The target is a nucleoid-associated protein of the YbaB/EbfC family from the Patescibacteria group.

Target sequence: MKGLGDLQKMQQQAQQMQRALQDEEVVVDRPETGVRVVLRGDQQVKEVVIDGILENRVADAINEAVKKTQELAARKFIEMSQQDQG

Starting minibinder sequence: MSEEERKKIEEIVERVRKILLKIFGGFPVPLYMQEAMLKIIEKNAKSVEELREYLKELYEAMRKLAEQMAEGGSYSIEVFDAYKKFLLKEIEN

Backbone model:
Amino acid sequence: MKGLGDLQKMQQQAQQMQRALQDEEVVVDRPETGVRVVLRGDQQVKEVVIDGILENRVADAINEAVKKTQELAARKFIEMSQQDQG
Amino acid sequence: MSEEERKKIEEIVERVRKILLKIFGGFPVPLYMQEAMLKIIEKNAKSVEELREYLKELYEAMRKLAEQMAEGGSYSIEVFDAYKKFLLKEIEN
């Protein structure tokens, strides 16, 4: 049984796994509507192409919105927990 | 170790698990690794004081992972910051 040293190794493995996921990509291509999107394995939007034109500003806005939903969920849950306490 | 001490350990671990689910909900890598770490901690802790020593290491591991994810763009560090005081309460009390 390895104790605290095992936890440090697991932390390093988690960072490696997360980085590996960030290096993966998935592509959705919809030529019928002229839209192509590429996401990283960690769900970040890497690329949006509309009618052959790269639209980085759309990718940036979506990524910002996703982070805002994370923050919203955290705030809503904390608010609900405080209501239960009175 | 006494049955009462074992129950205290289990209760603290369950509270920590719930906090971490809120911090990392939707992110499969942190969720899988935190569960594995909690199993090791619960199995090895022989007192509440030793549990808190392990939980300090868990906190640092999760903080580092959250910072890495935030640097990579997929995670808002404000989520971790909102919940970290609840983790620290379990470590310090």
């Amino acid at each position: 049984m390895k104790g605290l040293g095992d936890l440090q190794k697991m932390q390093q493995q988690a960072q490696q796994m997360q980085r590996a996921l960030q290096d993966e990509e998935v592509v959705v291509d919809r030529p019928e509507t002229g839209v192509r999107v590429v996401l990283r394995g960690d769900q970040q939007v890497k690329e949006v192409v509309i009618d052959g034109i790269l639209e980085n500003r759309v990718a940036d806005a979506i990524n910002e919105a996703v982070k805002k939903t994370q923050e919203l969920a955290a705030r809503k849950f904390i608010e609900m927990s405080q209501q239960d306490q009175g | 170790m006494s049955e009462e001490e074992r129950k205290k350990i289990e209760e603290i671990v369950e509270r920590v698990r719930k906090i971490l689910l809120k911090i990392f909900g939707g992110f499969p890598v942190p969720l899988y690794m935190q569960e594995a770490m909690l199993k090791i901690i619960e199995k090895n802790a022989k007192s509440v004081e030793e549990l808190r020593e392990y939980l300090k290491e868990l906190y640092e591991a999760m903080r580092k992972l959250a910072e890495q994810m935030a640097e990579g763009g997929s995670y808002s560090i404000e989520v971790f910051d909102a919940y970290k005081k609840f983790l620290l309460k379990e470590i310090e009390n």

None of these binders was made or assayed; all structures and effects on binding are computed predictions.

## Candidate 1: Tyr75 to His

Binder Tyr75 lies in the loop between helices 3 and 4, where it grazes target Lys67 and Gln70. Its substitution by His is predicted to be strongly deleterious, and the starting design remains the parent. The candidate cannot be placed reliably on the target, so its contacts offer no explanation. A smaller, more polar ring may support the loop less well.

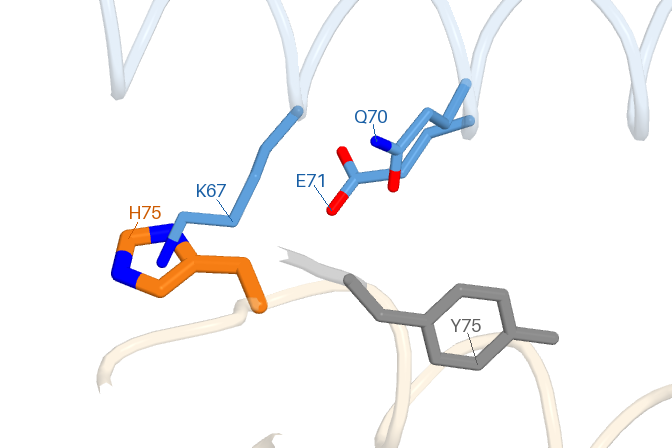
Tyr75 to His, overlaid on the parent's pose, with the old side chain in gray, the new one in orange and target Lys67, Gln70 and Glu71 in blue. The close-ups each come from a single predicted structure, whose polar contacts are dashed; the discussion ignores those that don't recur across predictions.

## Candidate 2: Tyr75 to Phe

The same tyrosine, at the edge of target Lys67 and Gln70, now loses only its hydroxyl group. Predicted binding is greatly improved, and this candidate becomes the parent. Phe75 meets those residues just as lightly, but elsewhere binder Asn44 reaches target Lys2 and binder Gln68 reaches target Gln18. The local contacts do not account for the gain. A nonpolar ring may seat the loop better or cost less to remove from water.

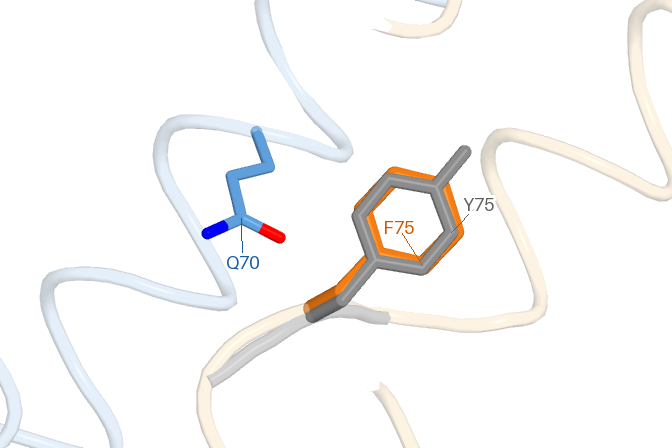
Tyr75 to Phe beside target Gln70.

## Candidate 3: Ala61 to Leu and Phe75 to Glu

Binder Ala61, in helix 3, rests against target Gln11, while Phe75 brushes target Lys67 and Gln70. The pair of substitutions is predicted to diminish binding severely. No dependable binding geometry emerges. Leucine could crowd a close approach between helices, and glutamate puts a charge where a nonpolar ring is favored, but the two effects cannot be separated.

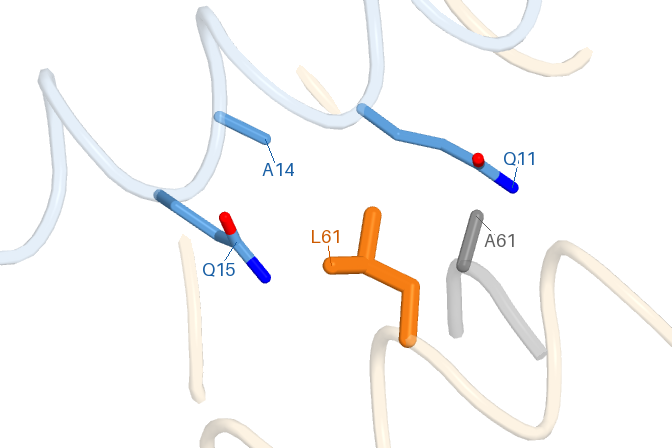
Ala61 to Leu with target Gln11, Ala14 and Gln15.

## Candidate 4: Glu53 to Asn and Glu78 to Asp

Glu53 in binder helix 3 contacts target Met1, and Glu78 in helix 4 lies against target Glu71 despite their shared charge. With both shortened, predicted binding is sharply reduced. Asn53 has no persistent partner, and Asp78 stays near target Glu71 without fitting against it. Other contacts shift, including the loss of one between binder Tyr32 and target Met17. Keeping the repulsion while giving up close contact is a plausible cost, although either substitution could be responsible.

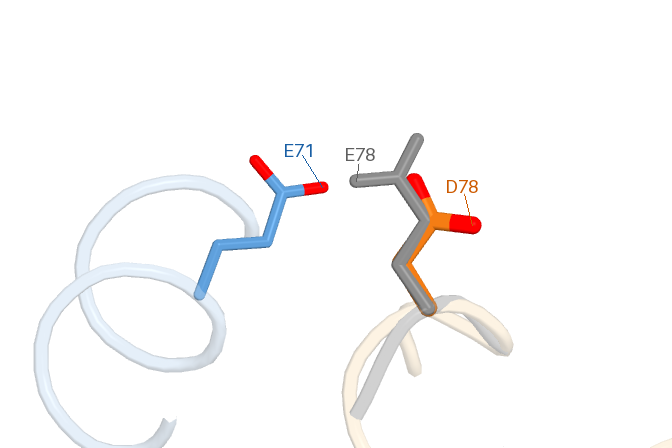
Glu78 to Asp next to target Glu71.

## Candidate 5: Glu78 to Gly

This substitution removes the side chain of binder Glu78, and with it the negative charge beside target Glu71. It is predicted to be highly deleterious. Gly78 makes no lasting contact with the target, and binder Tyr32 again loses target Met17. Any relief from repulsion appears to be outweighed by lost contact surface or a less stable helix 4, since glycine, like aspartate, forms helices less readily than glutamate.

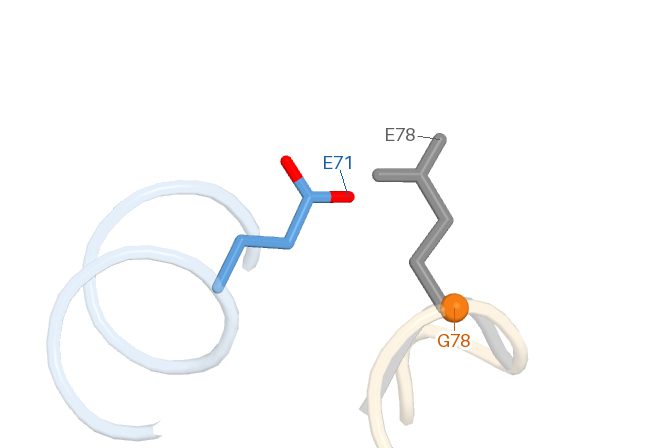
Glu78 to Gly, shown with target Glu71.

## Candidate 6: Ser74 to Asn

Ser74, in the binder loop, sits against target Asp42 and Gln44 and forms a backbone hydrogen bond to target Gln70. Asparagine here is predicted to diminish binding markedly. Asn74 keeps that bond and the Asp42 contact, and adds a hydrogen bond to the Asp42 backbone, but it loses Gln44. The larger amide probably fits this turn poorly, at a cost the extra bond does not repay.

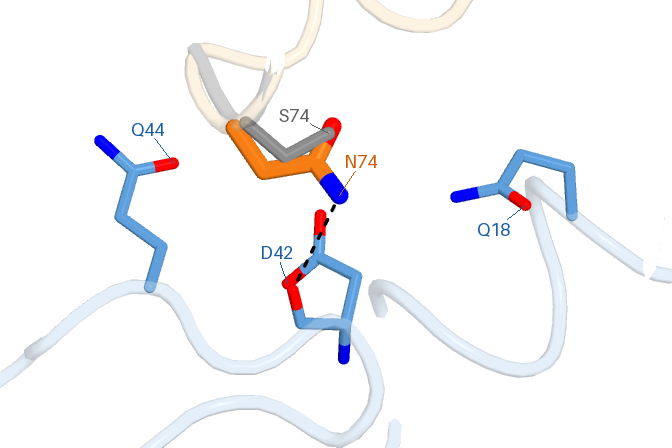
Ser74 to Asn among target Gln18, Asp42 and Gln44.

## Candidate 7: Ser74 to Gly and Ser76 to Asp

Both binder loop serines hydrogen-bond to target Gln70 through their backbones. Ser74 also meets target Asp42 and Gln44, and Ser76 touches and hydrogen-bonds to target Glu71. Predicted binding is greatly reduced when the two are replaced. These hydrogen bonds all disappear, Gly74 only skims the target, and Asp76 brings a negative charge close to Glu71. Greater loop flexibility and charge repulsion may both contribute.

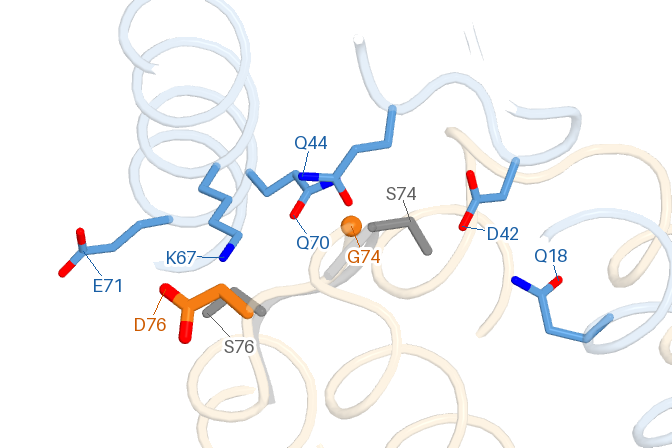
Ser74 to Gly and Ser76 to Asp, with target residues including Asp42, Gln44, Gln70 and Glu71.

## Candidate 8: Tyr54 to Arg

Tyr54 in binder helix 3 contacts target Met1, Lys2 and Leu7 and hydrogen-bonds to the Lys2 backbone. Arginine is predicted to be deleterious here. Arg54 retains only the Met1 contact, and binder Ile40 and Asn44 lose target Leu7 and Lys2, respectively. A flexible, charged side chain seems a poor replacement for a ring against the target's largely nonpolar N-terminal segment.

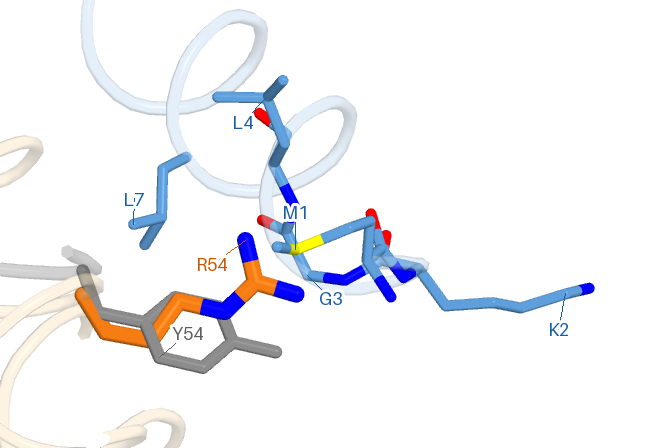
Tyr54 to Arg with target Met1, Lys2, Gly3, Leu4 and Leu7.

## Candidate 9: Gly72 to Leu

Gly72 ends binder helix 3, and its backbone hydrogen-bonds to target Arg40. Introducing leucine causes a large reduction in predicted binding. The hydrogen bond survives and Leu72 gains a contact with target Gln22, so the local contacts do not explain the result. Glycine at the end of a helix often adopts backbone angles unfavorable for other residues, and leucine may strain the turn into the loop.

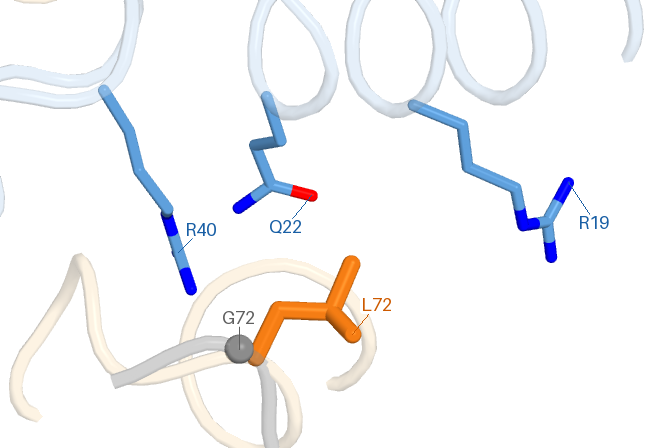
Gly72 to Leu near target Arg19, Gln22 and Arg40.

## Candidate 10: Phe27 to Ser and Val29 to Tyr

Binder Phe27, in the loop before helix 2, lightly touches target Gln70. Val29, within that helix, nestles among target Ala14, Met17 and Gln18. Together the substitutions are predicted to be strongly deleterious. Ser27 has no consistent target contact, and Tyr29 keeps Ala14 and Met17 but loses Gln18. Tyrosine may be too bulky for the valine site, and removing the phenyl ring may loosen the binder's own fold; neither effect is isolated.

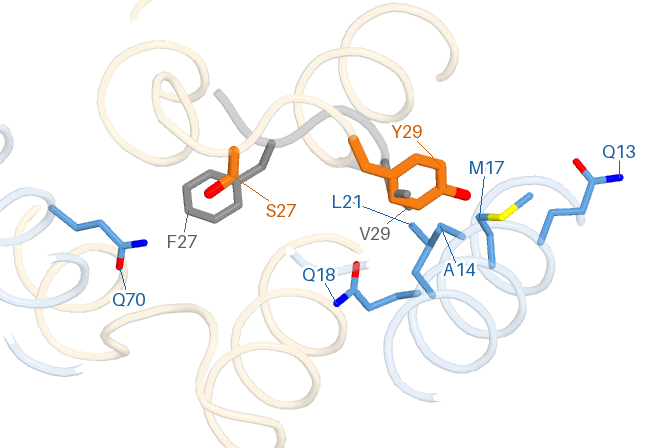
Val29 to Tyr and Phe27 to Ser, with target residues including Ala14, Met17, Gln18 and Gln70.

## Candidate 11: Leu65 to Val

Leu65 in binder helix 3 spans target Ala14, Gln15 and Gln18. Valine is predicted to diminish binding substantially. Val65 makes only glancing contact with Ala14 and Gln15 and no longer reaches Gln18. Being hydrophobic is apparently not enough here, as the shorter, beta-branched side chain probably leaves a gap and is less suited to a helix.

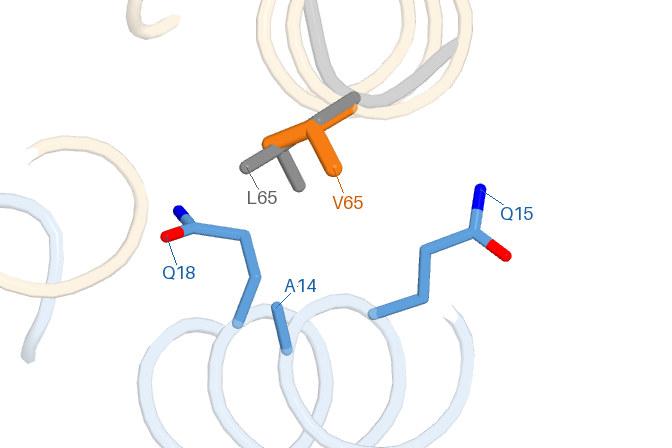
Leu65 to Val opposite target Ala14, Gln15 and Gln18.

## Candidate 12: Met33 to Ala and Ala82 to Thr

Met33 in binder helix 2 lies against target Gln11 and Ala14, whereas Ala82 in helix 4 scarcely reaches target Ile78. The combination is predicted to boost binding, and it joins Phe75 in the new parent. Ala33 only brushes target Met10 and Ala14, while Thr82 makes firm contact with Ile78. Binder Phe27 also settles against target Gln70, and binder Tyr83 gains a hydrogen bond to the backbone of target Ala74. Less bulk at one site and more at the other may improve the overall fit, but neither substitution can be credited alone.

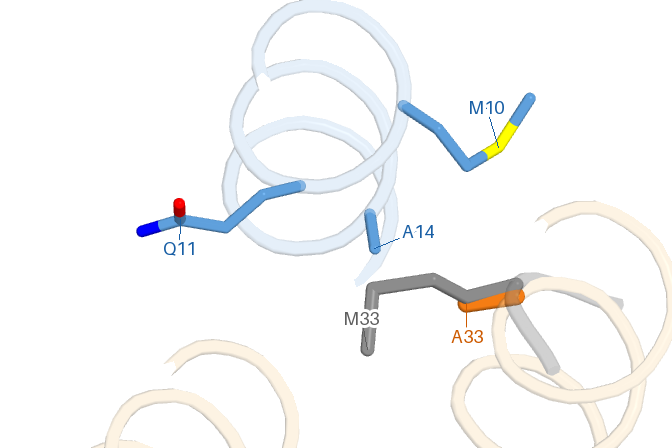
Met33 to Ala with target Met10, Gln11 and Ala14.

## Candidate 13: Lys22 to Phe and Ala36 to Glu

Lys22 in binder helix 1 lies along target Phe77 and hydrogen-bonds to target Ser81. Ala36 in helix 2 contacts target Met10. With both substituted, predicted binding is essentially unchanged, and the parent is kept. Phe22 and Glu36 preserve the Phe77 and Met10 contacts, but the Ser81 bond is gone and binder Gln68 loses target Gln18. This result alone could reflect either two small effects or opposing ones.

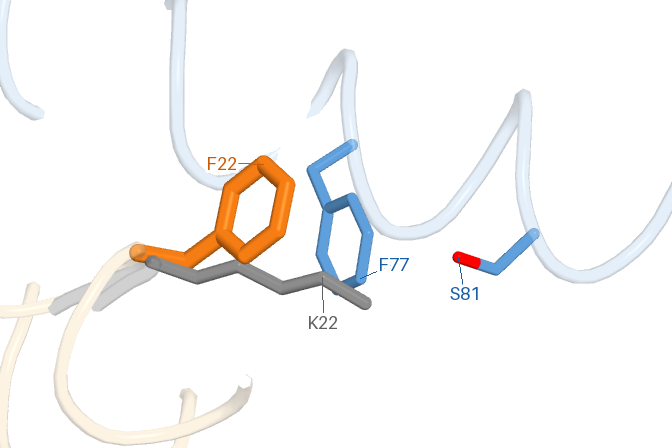
Lys22 to Phe beside target Phe77 and Ser81.

## Candidate 14: Phe75 to Tyr and Val79 to Ile

Binder Phe75 has only faint contact with target Lys67 and Gln70, while Val79 in helix 4 fits among target Gln70, Glu71 and Ala74. This pair is predicted to be highly deleterious. Tyr75 remains peripheral and Ile79 keeps only Gln70, although the backbone of binder Gly73 gains a hydrogen bond to target Lys67. Candidate 2 suggests that restoring the hydroxyl is costly in itself, so the share due to the larger isoleucine is uncertain.

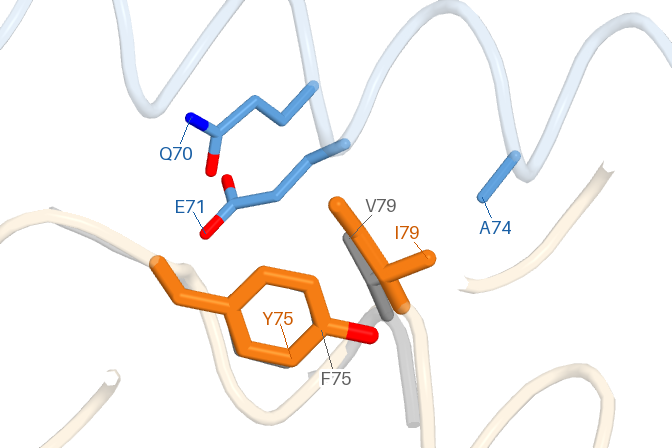
Val79 to Ile and Phe75 to Tyr with target Gln70, Glu71 and Ala74.

## Candidate 15: Lys22 to Phe

Binder Lys22, the partner of target Phe77 and Ser81, is now substituted on its own. Predicted binding is reduced. Phe22 again contacts Phe77 without bonding to Ser81, and binder Gln68 again loses target Gln18. An aromatic contact seems not to replace what lysine supplies with its long aliphatic chain and polar tip. Comparison with candidate 13 suggests that Ala36 to Glu offsets this loss, though the contacts do not show how.

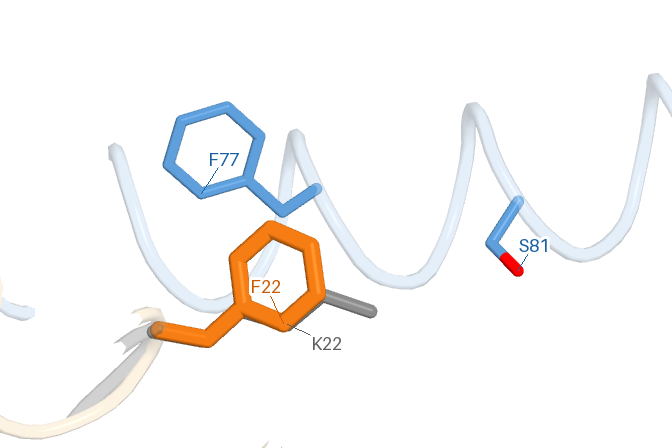
Lys22 to Phe, shown with target Phe77 and Ser81.

## Candidate 16: Glu57 to Val

Glu57 in binder helix 3 rests on target Leu4. Its replacement by valine is predicted to be neutral and is not carried forward. Val57 contacts both target Leu4 and Leu7, while binder Glu53 loses target Met1. The added hydrophobic contact may be balanced by that loss or by valine's weaker preference for helices.

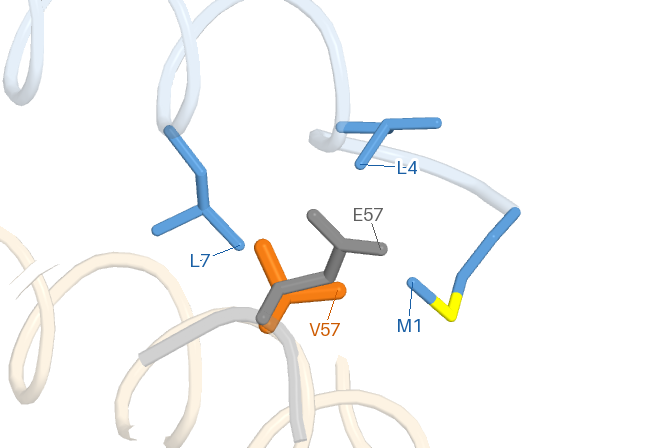
Glu57 to Val near target Met1, Leu4 and Leu7.

## Candidate 17: Tyr54 to Phe and Ser76 to Thr

Binder Tyr54 touches target Met1, Lys2 and Leu7 and hydrogen-bonds to the Lys2 backbone. Binder Ser76 hydrogen-bonds to target Gln70 and Glu71. The two substitutions are predicted to diminish binding. Phe54 lacks the hydrogen bond and lies against target Gly3, Leu4 and Leu7. Thr76 still touches Glu71, but its side-chain hydrogen bond moves to Gln70, and binder Val79 loses contact with Glu71. Either change in hydrogen bonding could underlie the decline.

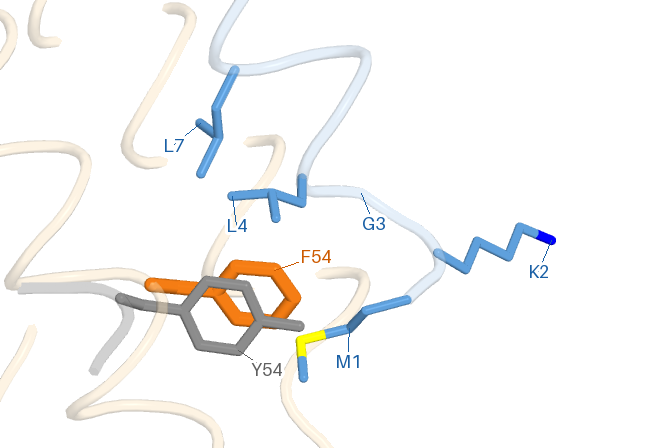
Tyr54 to Phe with target Met1, Lys2, Gly3, Leu4 and Leu7.

## Candidate 18: Phe86 to Glu

Phe86 in binder helix 4 makes marginal contact with target Ile78. With glutamate in its place, predicted binding is greatly reduced, and the parent is retained. Glu86 has no stable target contact, but so small a change at the interface hardly explains the effect. The ring may instead support the binder's hydrophobic core and hold helix 4 in position.

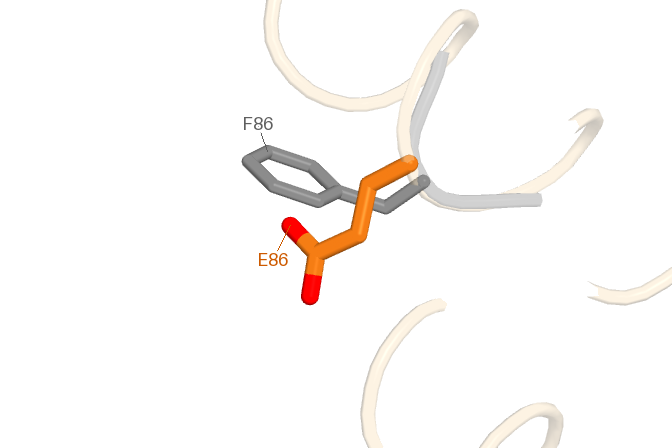
Phe86 to Glu, with the parent overlaid on the new pose and no target residue near enough to draw.

## Resulting design and target preferences

The best design is candidate 12, which carries Met33 to Ala, Tyr75 to Phe and Ala82 to Thr. Its predicted binding is greatly improved over the starting design, and its interface is modelled with confidence.

Final sequence: MSEEERKKIEEIVERVRKILLKIFGGFPVPLYAQEAMLKIIEKNAKSVEELREYLKELYEAMRKLAEQMAEGGSFSIEVFDTYKKFLLKEIEN

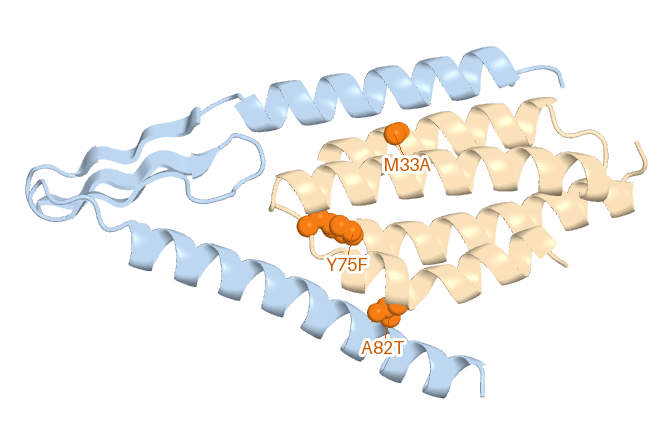
The whole final complex, with the target in pale blue, the binder in pale orange and the side chains that differ from the start as orange spheres.

The predictions favor a binder that covers the target's N-terminal helix with closely fitted, mostly nonpolar side chains. Binder Tyr32, Ala36, Met37, Ile40 and Ile41 cover target Leu7, Met10 and Met17, while a compact Val29 and a longer Leu65 meet target Ala14 and Gln18. Binder position 54 appears to suit a ring that can also hydrogen-bond to the target backbone, whereas position 57 accepts either glutamate or valine.

Along the target helix from Gln70 to Ser81, the favored binder residues are Lys22, Glu78, Val79 and Tyr83, which combine close contact with hydrogen bonds from the lysine and tyrosine. Thr82 is favored together with a small Ala33. In and beside the binder loop, the predictions prefer glycine at 72, small hydrogen-bonding serines at 74 and 76, and a nonpolar phenylalanine at 75.

The predictions argue against adding bulk at binder positions 72 or 74, shortening Leu65 or Glu78, and placing polar or charged groups at 75 or 86, where phenylalanine appears to matter even though it has little direct contact with the target.